Reading a minibinder's interface with ACR, swap by swap

The target is ACR from Marinomonas spartinae, possibly a single domain of it: MLRKRFYPQKRWSVPKKAILSVCIFLLINAPFSQGTEITKHCDLYFSNGVRLEAVPTAETNAQRRKGLSNRKNAGAGMLFVYPEAAPREFWMHNTLIPLTAGFLDANGVIINLAHMKPNTDTLHKSVQPAKTVLELGEGGFKKYGLKKGVRLEMTVCLQKG

The starting design is an 84-residue minibinder: MAKKVEVEANGRTYIVMVYEVKIRGRPMLLFLIRPKDEDRARYYAFAPAKDVDADSPEALRRAAREALERGLVFDTKPDTTVDV

Co-folded model of the target and the binder:
Amino acid sequence: MLRKRFYPQKRWSVPKKAILSVCIFLLINAPFSQGTEITKHCDLYFSNGVRLEAVPTAETNAQRRKGLSNRKNAGAGMLFVYPEAAPREFWMHNTLIPLTAGFLDANGVIINLAHMKPNTDTLHKSVQPAKTVLELGEGGFKKYGLKKGVRLEMTVCLQKG
Amino acid sequence: MAKKVEVEANGRTYIVMVYEVKIRGRPMLLFLIRPKDEDRARYYAFAPAKDVDADSPEALRRAAREALERGLVFDTKPDTTVDV
């Protein structure tokens, strides 16, 4: 019996299982996510062959609003994911370190960069609708060659359970 | 940085980026595959690192060609996320 060399994506997903009606009240009482803590970390694969590893990924409004505020360093940065592309505005209120924001369109293409000074309320805007924003520490985009036109090709994420 | 190879499969030429990764502690290779005449990756595939010599460009080409010819690839999208 020949073993397949490649894994199909569907086998890595947890299939939705039918849950018997007897558990309906448990689902109704399940807490909504109200935390700001990051539970997803993603490896980011760019069109220039660069990989960023274990980037904290903010998917909820609460997680995105907290961002990297009150942090002493950028660490691996942060990826901000939105359900739809829209004009985005970022600021550095309560953010203690310099960051650079990269705005990515719905196709994952870096539209523009914004270099942001700590503890400022200046609004830094995407020049086109953005679906994703990547924040890195000062010089991070330049270090990795991540500039306008470079594409985020894929993310591979680990969800802390 | 990715290892980069060029491969012919199914009458097309592809640029293949190969990354050594760990998935739940297991060493794997990620293949990101772009038709040479397009401006983005169209396919991806994972293989156990023990099954492909990542230091051999010909082994990487052979594995990528097999994945493409046997349809063992998945389509990418601009926001493709794989949860592991």

The site is mostly strands, including the target's Tyr45, Gly49 to Arg51, and Glu153 to Leu158. The starting design also reaches the target's Arg5 to Trp12. All structures and effects on binding here are computational judgments, not measurements. Each design is compared with the parent sequence, the best so far. Swaps are always in the binder, and the residues they touch belong to the target.

The binder's Leu32, in strand 3, rests against the target's Tyr45 and Met154. What does L32F do?

Result: A large predicted loss, with no reliable binding pose. Both side chains are hydrophobic, but a rigid ring is probably too bulky for this spot.

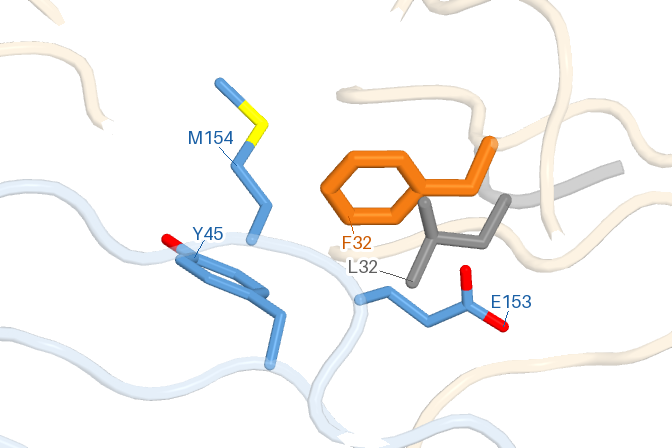
L32F near the target's Tyr45 and Met154, with the old side chain gray, the new one orange and target residues blue. Each close-up shows one of several predicted models, with close polar atoms joined by dashes; the text counts only contacts that most of the models share.

The binder's Thr76 sits in a loop without lasting target contact. How does T76I fare?

Result: It ranks better and becomes the parent sequence. Ile76 now meets the target's Met154. Isoleucine keeps threonine's branching but is wholly nonpolar, which likely suits the methionine.

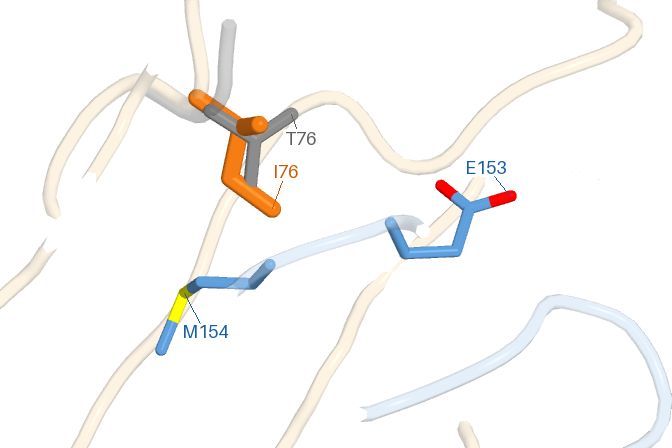
T76I with the target's Glu153 and Met154.

The binder's Ala41 hydrogen-bonds through its backbone to Glu153, Glu66 forms a salt bridge with Arg5, and Phe74 lies against Pro8, Gln9 and Lys10. What follows from A41F, E66M and F74L together?

Result: Predicted affinity is much lower. The binder shifts, Phe41 touches Glu153 without the hydrogen bond, and neither Met66 nor Leu74 holds the target. Any of these changes could contribute.

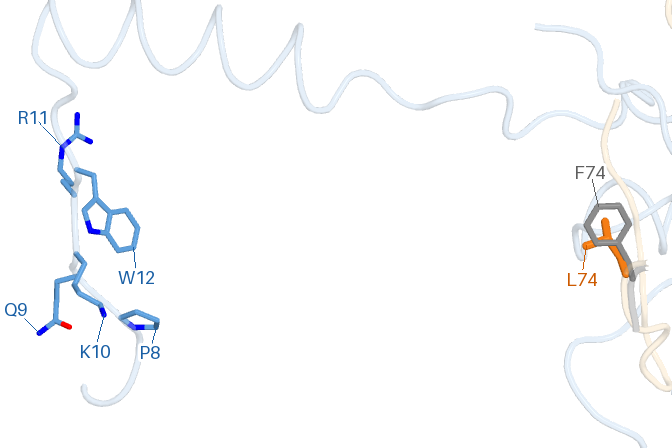
F74L with the target's Pro8 to Trp12.

The binder's Arg26, in strand 3, has no stable partner on the target. Does R26K matter?

Result: The ranking is essentially unchanged, and the parent stays. Lys26 finds no partner either, as might be expected when the charge is conserved.

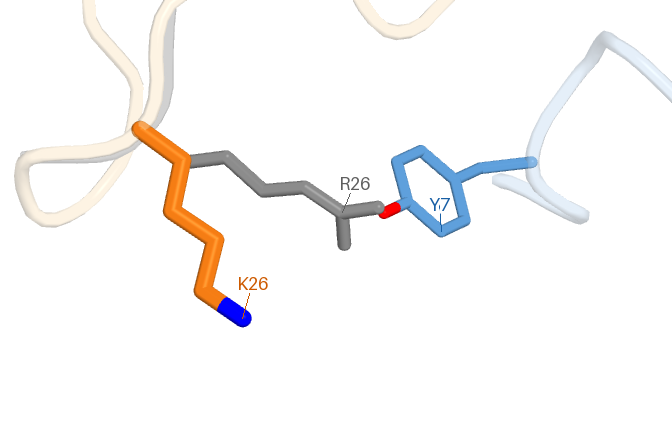
R26K with the target's Tyr7.

The binder's Ala45 touches Phe6, Val52 touches Arg5, and Pro78 grazes Ala106 and Asn107. What about A45V, V52S and P78K?

Result: Predicted binding is about level, so none is kept. In a shifted pose, Val45 and Ser52 lose their contacts. Lys78 hydrogen-bonds to Asn107's backbone and, through its own backbone, to Thr155, but sits near the like charge of Arg151. Benefits and costs may cancel.

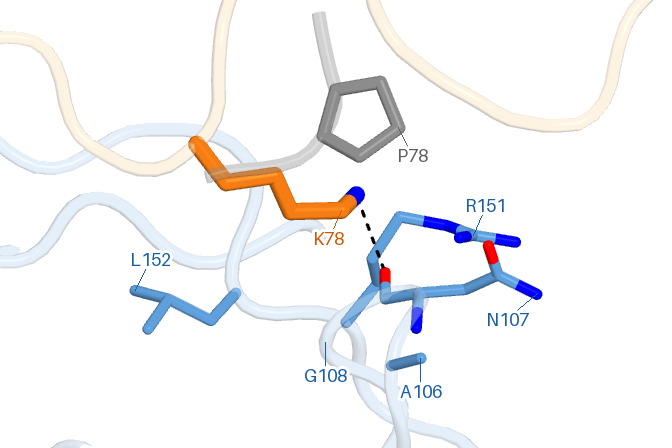
P78K with the target's Ala106, Asn107 and Arg151, the old binder overlaid on the new pose.

The binder's Ala2 touches Gly49 and pairs with its backbone, Met17 skims Ser47 to Gly49, and Asp83 forms a salt bridge with Lys40. How do A2G, M17R and D83N compare with the parent?

Result: This is a better predicted binder, and all three swaps carry forward. The pose moves, Gly2 keeps the backbone bond, Arg17 settles against Gly49, and the binder's Tyr19 gains a hydrogen bond to Gly49's backbone. Asn83 gives up the salt bridge. A closer fit around Gly49 may explain the gain, though no swap is isolated.

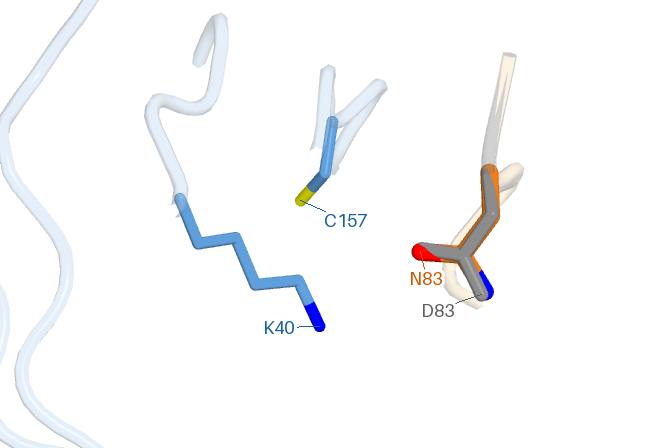
D83N with the target's Lys40 and Cys157.

The binder's Val21 brushes Tyr45 and Arg51, Leu32 contacts Tyr45 and Met154, and Asp75 makes no lasting contact. What happens with V21I, L32I and D75P?

Result: The trio is predicted to improve binding and joins the parent sequence. With another shift, Ile21 reaches the target's Val156, Ile32 keeps both partners, and Pro75 stays off the target. Branched side chains suit strands and proline can stiffen a loop, but the credit cannot be divided.

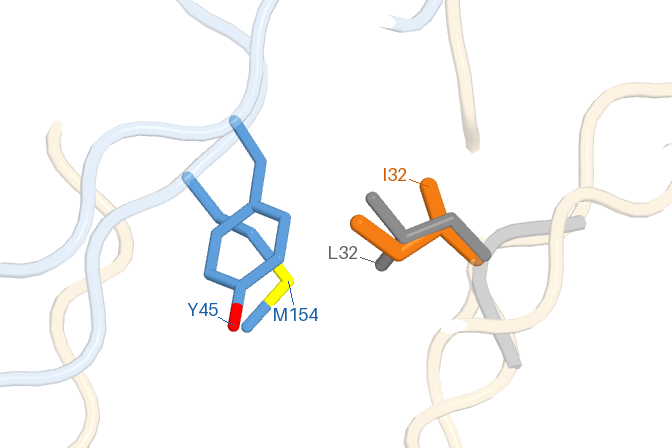
L32I with the target's Tyr45 and Met154.

The binder's Tyr19 lies against Tyr45, Gly49 and Arg51 and hydrogen-bonds to Gly49. Leu30 touches Tyr45, while Val84 contacts Val156 and Leu158 and pairs with Cys157's backbone. How do Y19F, L30A and V84T rank?

Result: Far worse. Phe19 keeps the ring contacts but lacks the hydroxyl for the hydrogen bond. Ala30 still touches Tyr45, while Thr84 only grazes its neighbours and loses the backbone pairing. Several weakened contacts probably add up.

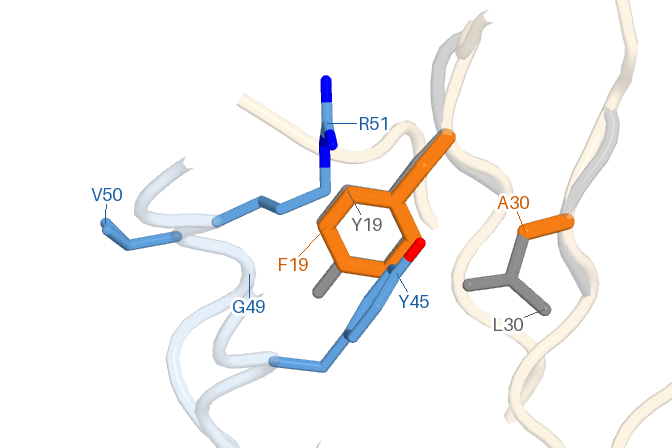
Y19F and L30A with the target's Tyr45 and Gly49 to Arg51, the old binder overlaid on the new pose.

The binder's Leu30, in strand 3, leans on the ring of Tyr45. What does L30D do alone?

Result: It is predicted to impair binding severely, and no dependable pose emerges. Burying a carboxylate in this hydrophobic patch would cost it its water, a likely explanation.

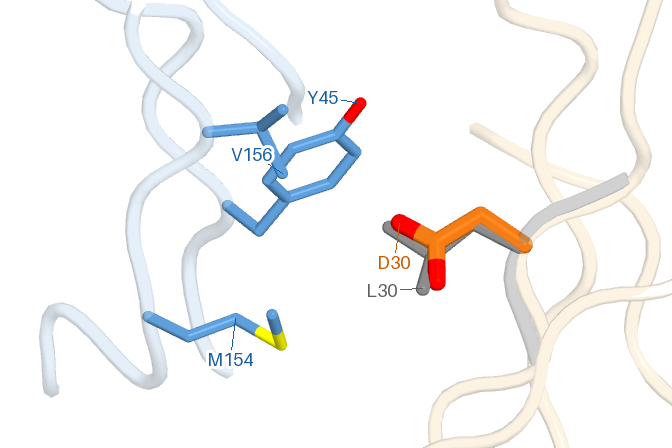
L30D overlaid on the parent's pose, with the target's Tyr45, Met154 and Val156.

The binder's Met1 covers Gly49 and Val50. Does M1L change anything?

Result: The two designs rank about equally, and Met1 stays. Leu1 makes the same contacts, suggesting that either nonpolar chain serves.

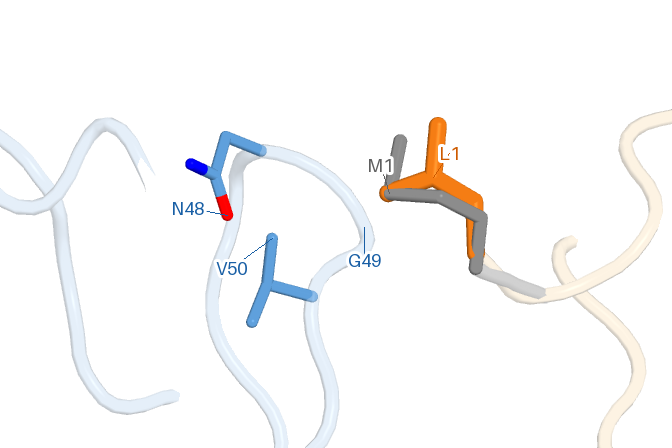
M1L with the target's Asn48 to Val50, the old binder overlaid on the new pose.

The backbones of the binder's Glu20 and Ala41 hydrogen-bond to Arg51 and Glu153 respectively, and Leu30 touches Tyr45. What comes of E20W, L30M and A41Y?

Result: A much poorer predicted binder, in a different pose. Trp20 lies against Asn48 and Gly49, Met30 still meets Tyr45, and Tyr41 loses hold of the target. Both backbone bonds vanish, perhaps because the new rings do not fit the parent's arrangement.

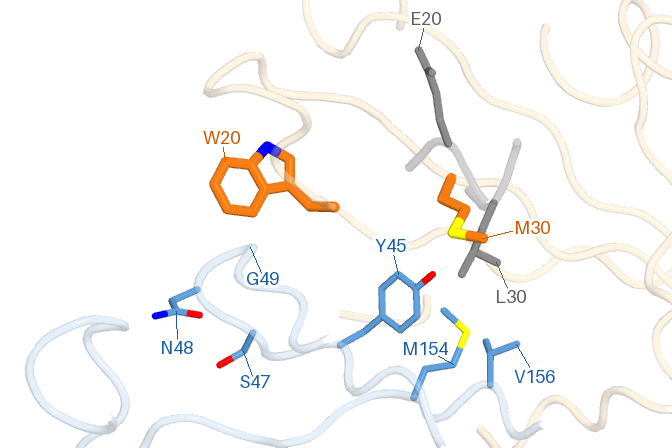
L30M and E20W with the target's Tyr45, Asn48, Gly49 and Met154.

The binder's Met1 contacts Gly49 and Val50, Tyr19 spans Tyr45, Gly49 and Arg51, and Asp39 just reaches Arg151. How do M1F, Y19R and D39A fare?

Result: Predicted affinity falls sharply, and the binder cannot be placed with confidence. Arg19 would replace a ring with a positive charge beside the target's Arg51, a plausible cause, though the other swaps may share the blame.

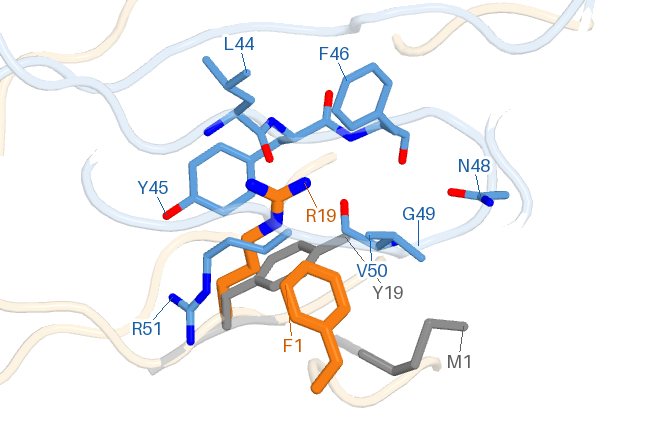
Y19R and M1F overlaid on the parent's pose, with the target's Tyr45 and Gly49 to Arg51.

The binder's Tyr19, in strand 2, offers both ring contacts and a hydrogen bond to Gly49. What is the effect of Y19W alone?

Result: It ranks worse. Trp19 adds contact with Val50 but loses the hydrogen bond, while the binder's Met1 leaves Val50 and Gly2 loses its bond to Gly49. The larger ring seems to displace the binder's N-terminus.

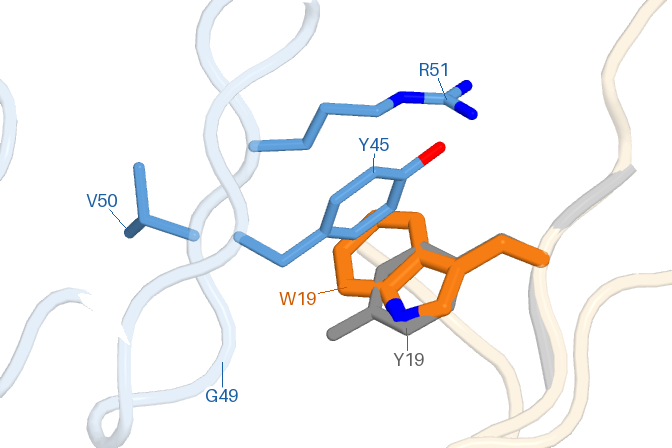
Y19W with the target's Tyr45 and Gly49 to Arg51, the old binder overlaid on the new pose.

The binder's Leu30 meets Tyr45, Arg40 lies along Arg151, and Asn83 lightly touches Lys40 and Cys157. What do L30Y, R40Y and N83Y bring?

Result: A steep predicted loss, leaving no trustworthy pose. Crowding is possible, but there are no contacts to show which tyrosine is responsible.

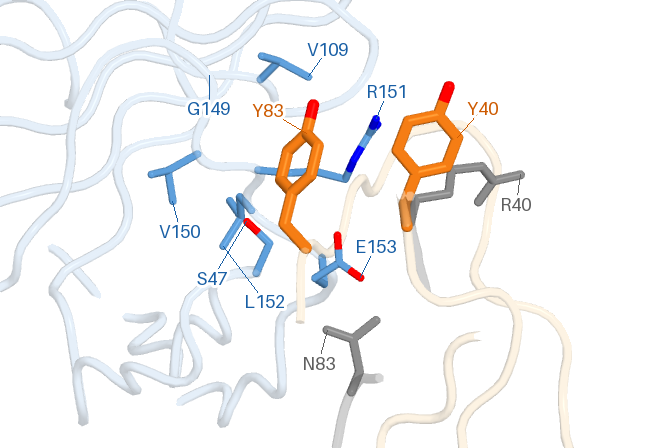
N83Y and R40Y overlaid on the parent's pose, with the target's Ser47, Arg151 and Glu153.

The binder's Ile32 contacts Tyr45 and Met154, and Phe46 grazes Val156. Val82, in strand 5, touches Val156 and pairs with the backbones of Thr155 and Cys157. How do I32V, F46L and V82D compare?

Result: They rank much worse. As the binder shifts, Val32 keeps only faint contact, Leu46 has no steady partner, and Asp82 loses the backbone pairing, as does the binder's Thr80. Aspartate is a poor strand former and may undo this edge, while the smaller side chains may loosen the packing.

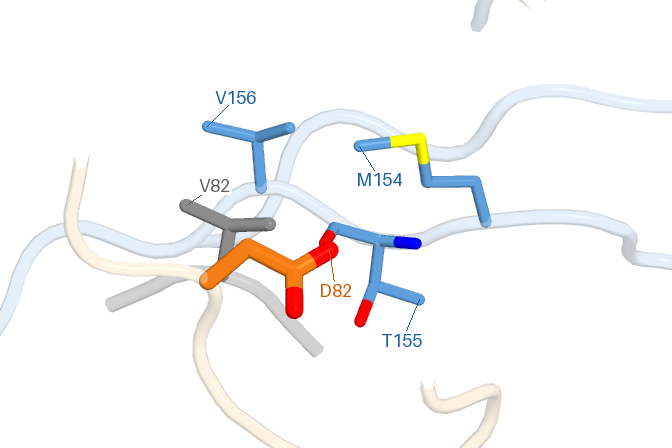
V82D with the target's Met154 to Val156.

The binder's Ala41, in strand 4, sits against Glu153 and bonds to it through the backbone. What does A41F do by itself?

Result: Binding is predicted to suffer greatly. Phe41 still touches Glu153, but the hydrogen bond goes, the pose shifts, and the binder's Ile32 leaves Tyr45. The ring probably holds the backbone too far away, which could also help explain the earlier designs with Phe41 or Tyr41.

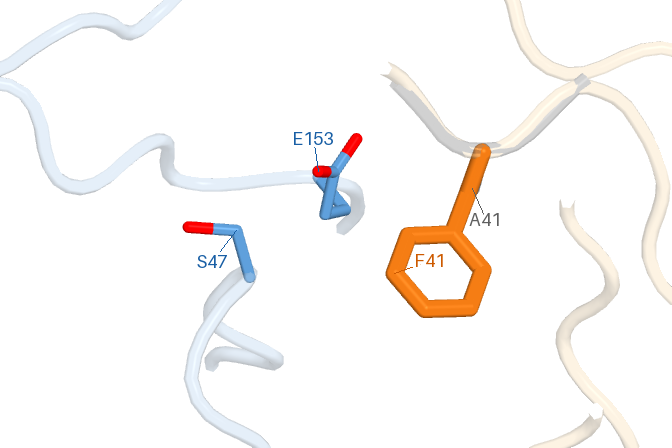
A41F with the target's Ser47 and Glu153.

The binder's Ile21 touches Val156, Ala41 bonds to Glu153, and Thr80 contacts Met154 and pairs with Thr155's backbone. What follows from I21V, A41P and T80E?

Result: A large predicted loss. In a shifted pose, Val21 meets Tyr45 instead, Glu80 loses contact, and Pro41 touches Glu153 without the hydrogen bond. Proline has no backbone NH to donate, which may matter, but its effect is not isolated.

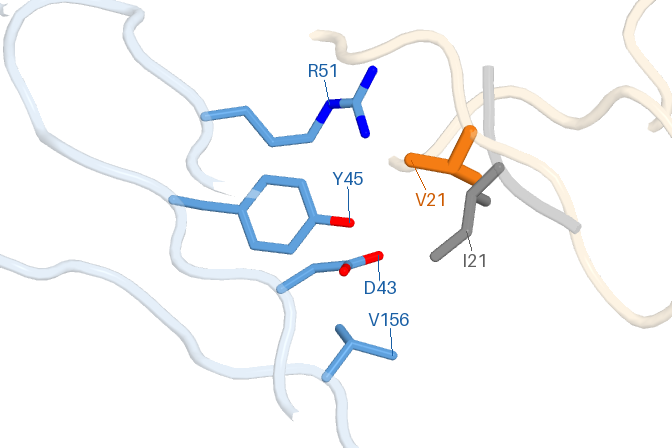
I21V with the target's Tyr45, Arg51 and Val156.

The best design overall carries A2G, M17R, V21I, L32I, D75P, T76I and D83N. It ranks far better than the start and has a confidently predicted interface: MGKKVEVEANGRTYIVRVYEIKIRGRPMLLFIIRPKDEDRARYYAFAPAKDVDADSPEALRRAAREALERGLVFPIKPDTTVNV

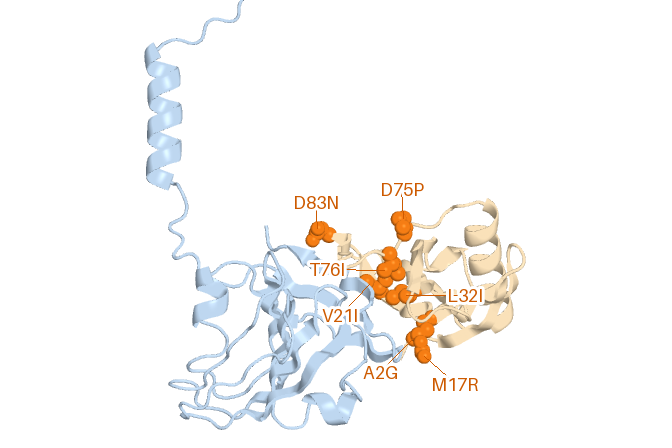
The final complex, target pale blue and binder pale orange, with side chains that differ from the start as orange spheres.

For this target, the predictions favor a hydrophobic centre framed by backbone hydrogen bonds. The binder's Ile21, Leu30, Ile32, Tyr44 and Ile76 cover the target's Tyr45, Met154 and Val156. Medium-sized aliphatic chains suit positions 30, 32 and 76, and probably 21, whereas aspartate at 30 or phenylalanine at 32 brings a large predicted loss.

Along one edge, the binder's Thr80, Val82 and Val84 pair with the backbones of the target's Thr155 and Cys157. The predictions favor keeping these branched, uncharged residues, although they were only replaced in combined swaps. Around the target's Gly49, they favor tyrosine at binder position 19, with its ring and hydroxyl, over the larger tryptophan, while position 1 accepts methionine or leucine. Beside the target's Glu153, they favor a small alanine at binder position 41. The starting contacts with the target's Arg5 to Trp12 and the salt bridge to its Lys40 appear dispensable. The things to avoid are charge in the hydrophobic patch and bulk that pushes the bonded backbones apart.